The target was the damage-inducible protein DinB from Chloroflexota, with this sequence: MEPQPETTLVELIRYNNWANRQVFTACLELTPDQLAASAPGAYGSIHRTLGHITAAEADYVGRITGDGPQPPFRWEDGPAVADIAAFAELVAEALLDVVQRISPTELVHEQENGQFIDYQARHLFMQAINHGIEHRTNVTTILNSLGLPTPEVDGWGYLFSHPDRFALKEGSL

The starting binder was a 69-residue miniprotein: SREAEELADAFLAEFRAKVQGGDFVGAAQTLSDFEKEEPEIAASYSVQKHVWPLLREMKQRFVDKFGLN

Predicted starting complex, target first:
Amino acid sequence: MEPQPETTLVELIRYNNWANRQVFTACLELTPDQLAASAPGAYGSIHRTLGHITAAEADYVGRITGDGPQPPFRWEDGPAVADIAAFAELVAEALLDVVQRISPTELVHEQENGQFIDYQARHLFMQAINHGIEHRTNVTTILNSLGLPTPEVDGWGYLFSHPDRFALKEGSL
Amino acid sequence: SREAEELADAFLAEFRAKVQGGDFVGAAQTLSDFEKEEPEIAASYSVQKHVWPLLREMKQRFVDKFGLN
Repeated sequence: MEPQPETTLVELIRYNNWANRQVFTACLELTPDQLAASAPGAYGSIHRTLGHITAAEADYVGRITGDGPQPPFRWEDGPAVADIAAFAELVAEALLDVVQRISPTELVHEQENGQFIDYQARHLFMQAINHGIEHRTNVTTILNSLGLPTPEVDGWGYLFSHPDRFALKEGSL
Repeated sequence: SREAEELADAFLAEFRAKVQGGDFVGAAQTLSDFEKEEPEIAASYSVQKHVWPLLREMKQRFVDKFGLN
């Protein structure tokens, strides 16, 4: 059975979730020294960057729904990468659920100190995509600088991992 | 397990052969089929670390072949 075509926004969230999984897979067996590695211009260490991606996406879901996924750990306790990855799967499910159910024009309502800001939820979906690309690139750059196996997490990598979703076919002319 | 290693080795041999032979659409289908049939084995680091360089090679040769970016 062929997959049903989805909106580009939903497909971008599926891509984002896949790309996060690839990066977590690359990092699950890193040593503490490798997890502590960083580079100039990066957010921080690989470990901190993986946590940052995950926490930000959970936060975006919570801002849209009022009830974001919560980790079974405290971030300040320095959770193991495997625990972050398990939580990231819950966040991935929540993000995919919300992008499929919530109108992208639904207003997110932020309040602080007697003021408020409204903006459309599609901004946070776009931010999740941009944020993920930026920080995954920092991680893959650090992995490459260490000579470690590095996932292929751009759109071509996604196509080749999901040929049926894009009706990838070959023929003769 | 030994059974899981045999499945992974068979997949990697087929995938690598298709990439080396320039059958990039066939290679992509082989990868996708394996991920559907054996999701836990396919997702493992021990398999994926060998998939990633082949995907990189596929990407480079595919985009060069069709003049893409």

The site combined a target helix carrying Q22, T25 and A26, a loop from P149 to D154, a helical stretch from W156 to D164, and a loop from L168 to E170. The binder's fourth helix ran from target T25 past the acidic E152 and D154 to W156 and F160, while its second helix covered the target from F160 to E170. All structures here were computed, and each outcome reflects a prediction about the interface, not a measured affinity.

The first candidate, Q29Y, was predicted to benefit binding relative to the starting design. Binder Q29, on the second helix, had formed a hydrogen bond with target D164. The tyrosine instead lay against target P163 and D164 and hydrogen-bonded to the backbone of L168. Its ring probably helped by covering more surface while still offering a polar tip. This candidate became the current lead.

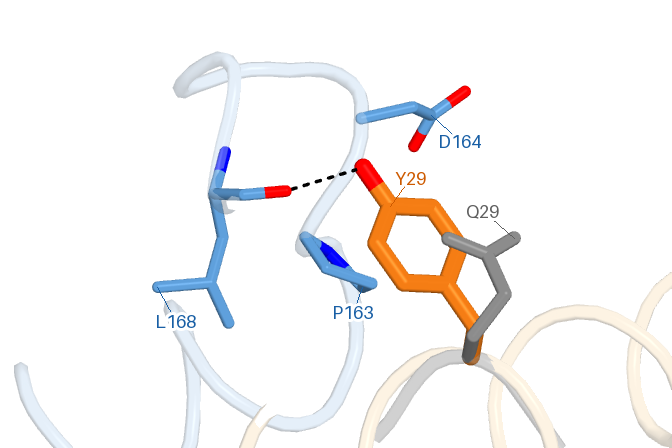
Q29Y beside target P163, D164 and L168, with the old side chain in gray, the new one in orange and target residues in blue. These views use one predicted model apiece and draw its polar contacts as dashes; only those that persist from model to model count as bonds in the text.

Given W52Q, the model expected greatly diminished binding, and the substitution was dropped. On the fourth helix, binder W52 had hydrogen-bonded to target Q22 and bridged T25 and A26 to the loop residues P149, T150 and P151. The glutamine candidate could not be placed reliably, so its contacts were unknown, but losing that broad ring was a plausible cause.

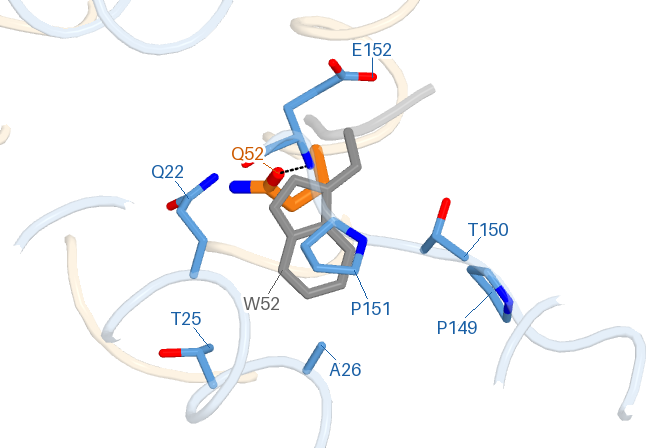
W52Q among target Q22, T25, A26 and P149 to E152.

Against the current lead, G22D+M58F+V63L won on predicted binding. Binder position 22, in a loop, had no lasting target contact before or after. On the fourth helix, F58 kept the methionine's contact with target F160, and L63 kept the valine's with target W156. Binder L55 and K59 also reached F160, although K59 fitted less closely against target D154 and binder N69 lost its backbone hydrogen bond to W156. Fuller coverage of the aromatic rings may have helped, but no single substitution could be credited. All three were carried forward.

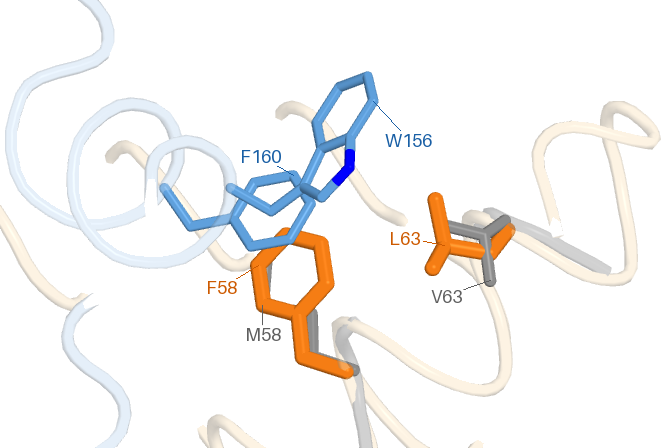
M58F and V63L beside target W156 and F160.

Following W52M, the modelled complex showed severely impaired binding, leaving the lead unchanged. Methionine still reached target A26 and P149 to P151, but lost T25 and the hydrogen bond to Q22. Binder R56 also moved its hydrogen bond from the target's T150 backbone to N144. A flexible hydrophobic chain apparently could not replace tryptophan's flat ring and hydrogen-bonding NH.

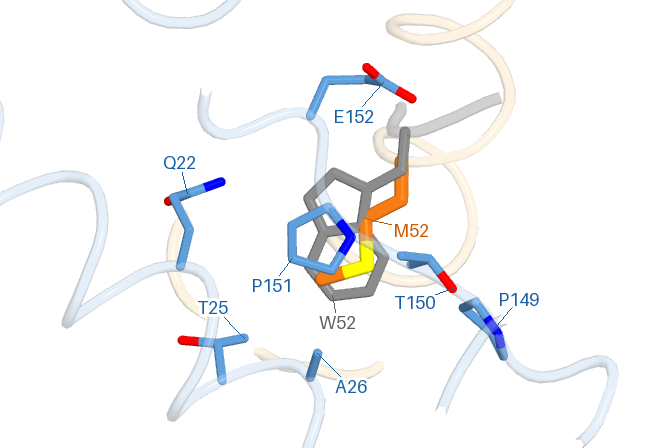
W52M with target Q22, T25, A26 and P149 to E152.

Predicted binding dropped sharply with K36S+Y45S+K49M, and none of these was kept. Binder S36 lost the lysine's salt bridge to target D164, and M49 lost the contact with target P149. Where binder Y45 had rested on target T25 and A26, the small serine only grazed T25 and E29. Because these losses came together, their separate costs were unclear.

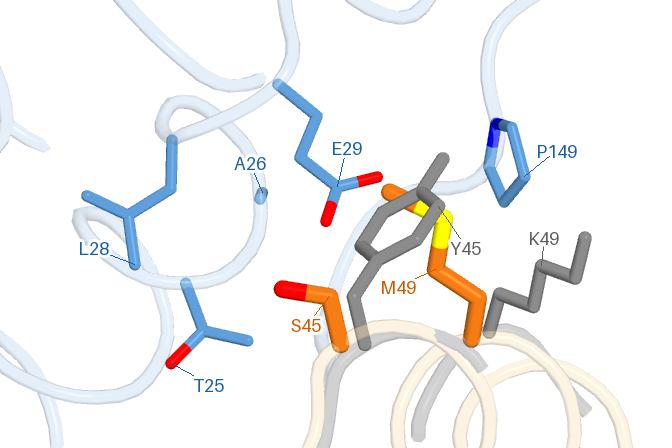
Y45S and K49M near target T25, A26, E29 and P149.

K65R was likely neutral for computed binding and was not adopted. Neither side chain at this position, late in the binder's fourth helix, engaged the target consistently, and the positive charge was conserved.

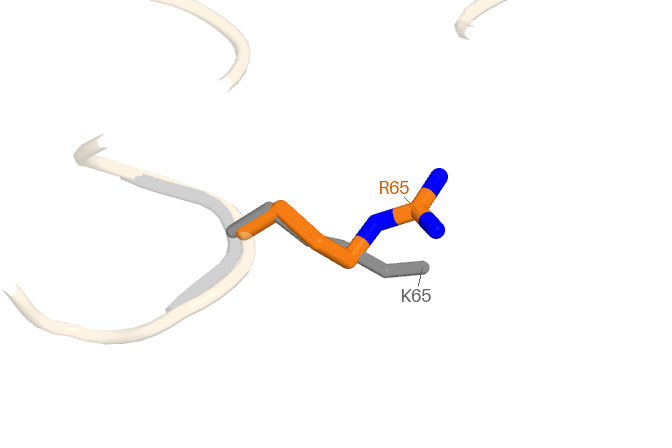
K65R, with no target residue near enough to be drawn.

With A28I, the model expected weaker binding, so alanine stayed. Binder A28 had sat against target F160 and P163, and isoleucine added L168. Some contacts formed elsewhere too, but binder Y29, L31 and L55 lost their respective contacts with target D164, S161 and E152. The branched side chain may have wedged a close-fitting region apart.

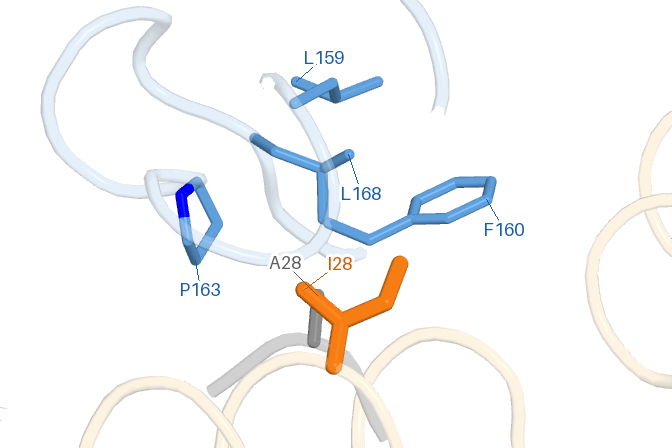
A28I beside target L159, F160, P163 and L168.

Q48N lost to the current lead on predicted binding and was set aside. In that lead, Q48 on the binder's fourth helix only brushed target Q22, whereas the shorter asparagine settled against target T25. These contacts did not explain the loss.

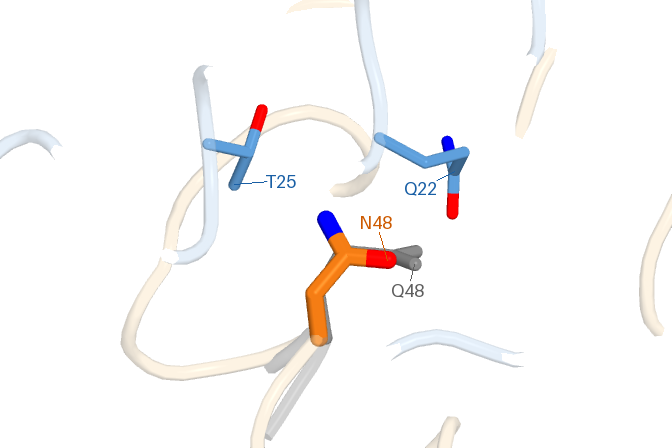
Q48N near target Q22 and T25.

After K59D, the complex showed much poorer computed binding, and lysine was retained. From the fourth helix, binder K59 had formed salt bridges with target E152 and D154 while lying against W156 and F160. Aspartate gave up those interactions and put a negative charge beside the same acids, probably turning attraction into repulsion.

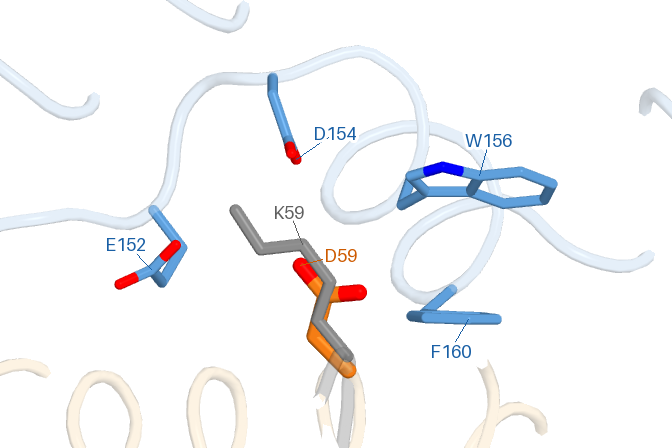
K59D with target E152, D154, W156 and F160.

Predicted binding rose with E35N, which joined the current lead. Binder E35, on the second helix, had made no persistent target contact, and asparagine only skimmed target S161. So faint a contact explained little, though removing a negative charge near an acidic site may have helped.

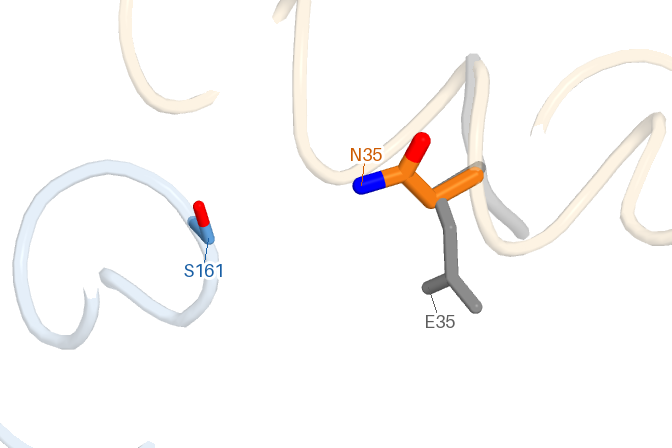
E35N beside target S161.

L55F was predicted to be strongly detrimental to binding and was rejected. Binder L55, on the fourth helix, had fitted against target E152 and F160. Phenylalanine kept both and added G157, but binder L31 lost touch with target S161. The larger, more rigid ring may have disturbed how the helices met, although the contacts alone hardly accounted for so large a drop.

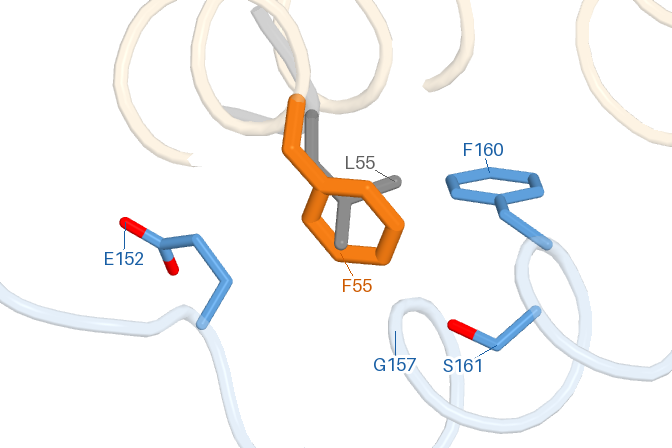
L55F among target E152, G157, F160 and S161.

Given F58L, the model expected essentially unaltered binding, and the lead kept F58. Leucine still touched target F160, although binder L55 and K59 no longer did. Position 58 therefore seemed not to need an aromatic ring.

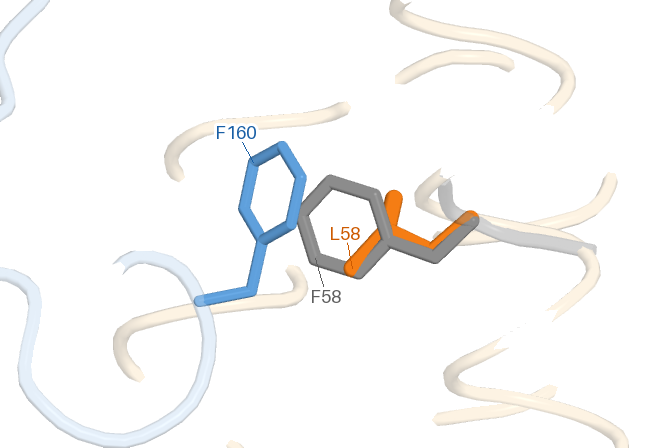
F58L beside target F160.

Against the current lead, K36R likely tied on predicted binding and was not taken up. Arginine preserved the charge on the binder's second helix but lost the salt bridge to target D164 and found no regular partner. That bridge thus appeared dispensable, hinting that Y45S or K49M had mattered more in the earlier K36S+Y45S+K49M candidate, though serine had also removed the charge.

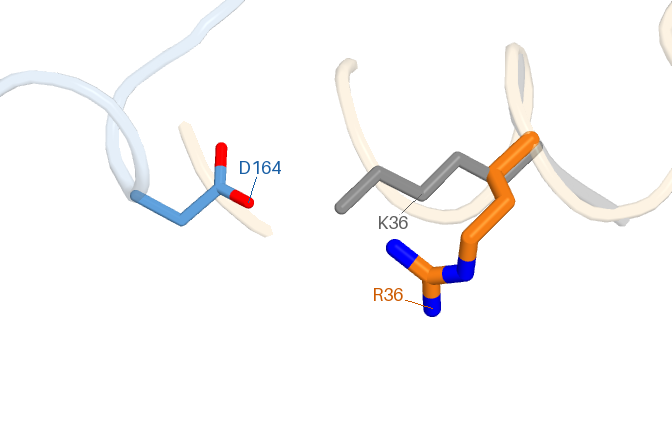
K36R near target D164.

Following L55H, the modelled complex showed impaired binding, so leucine remained. Histidine traded the contacts with target E152 and F160 for W18 and G157, and hydrogen-bonded to target S161 and the G157 backbone. These bonds perhaps failed to repay the cost of burying a polar ring and losing leucine's fit. As with phenylalanine, a ring seemed poorly suited here.

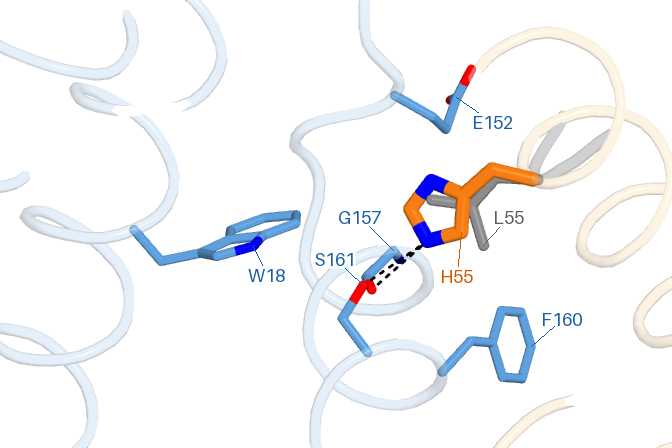
L55H among target W18, E152, G157, F160 and S161.

With V25R, predicted binding fell, and the lead stood. On the binder's second helix, both valine and arginine lay against target K169 and E170, so the contacts offered no clear explanation. Arginine formed no salt bridge with E170, and its charge may have been unwelcome near K169.

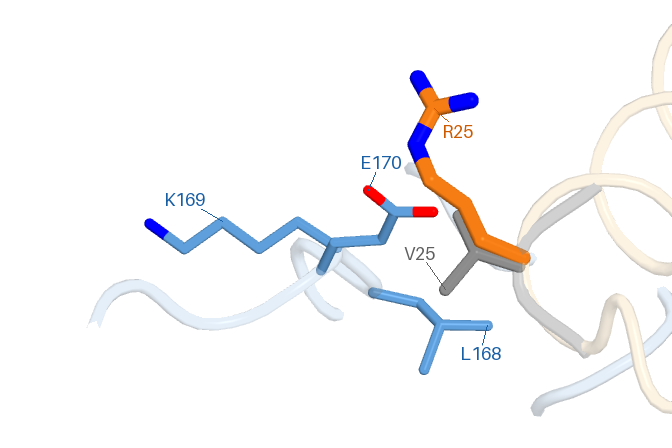
V25R beside target L168, K169 and E170.

The best design overall carried G22D+Q29Y+E35N+M58F+V63L. Its interface was modelled with confidence, and its predicted binding was far better than that of the starting design.

Its sequence was: SREAEELADAFLAEFRAKVQGDDFVGAAYTLSDFNKEEPEIAASYSVQKHVWPLLREFKQRFLDKFGLN

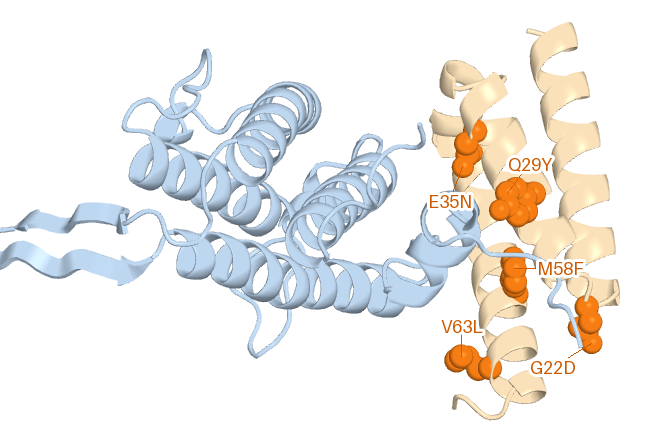
The whole final complex, with the target in pale blue, the binder in pale orange and side chains that differ from the start as orange spheres.

Taken together, the predictions favored a binder anchored by its fourth helix. They called for tryptophan at position 52 to span the target's Q22 to A26 and P149 to P151 surfaces, leucine at 55 against target E152 and F160, and a long, positive side chain at 59 to pair with target E152 and D154. Hydrophobic residues at binder positions 58, 62 and 63 covered target W156 and F160, with phenylalanine or leucine serving about equally at 58. Binder Y45 and K49 looked worth preserving, though neither was changed alone. On the second helix, the predictions favored valine at 25, a small residue at 28, tyrosine at 29 reaching the target's L168 backbone, and neutral asparagine over glutamate at 35.

The substitutions to avoid, by these predictions, were smaller replacements for binder W52, an acid at 59, rings at 55, added bulk at 28, arginine at 25 and asparagine at 48. Extra contacts did not reliably improve predicted binding, particularly when they came at the expense of an existing fit.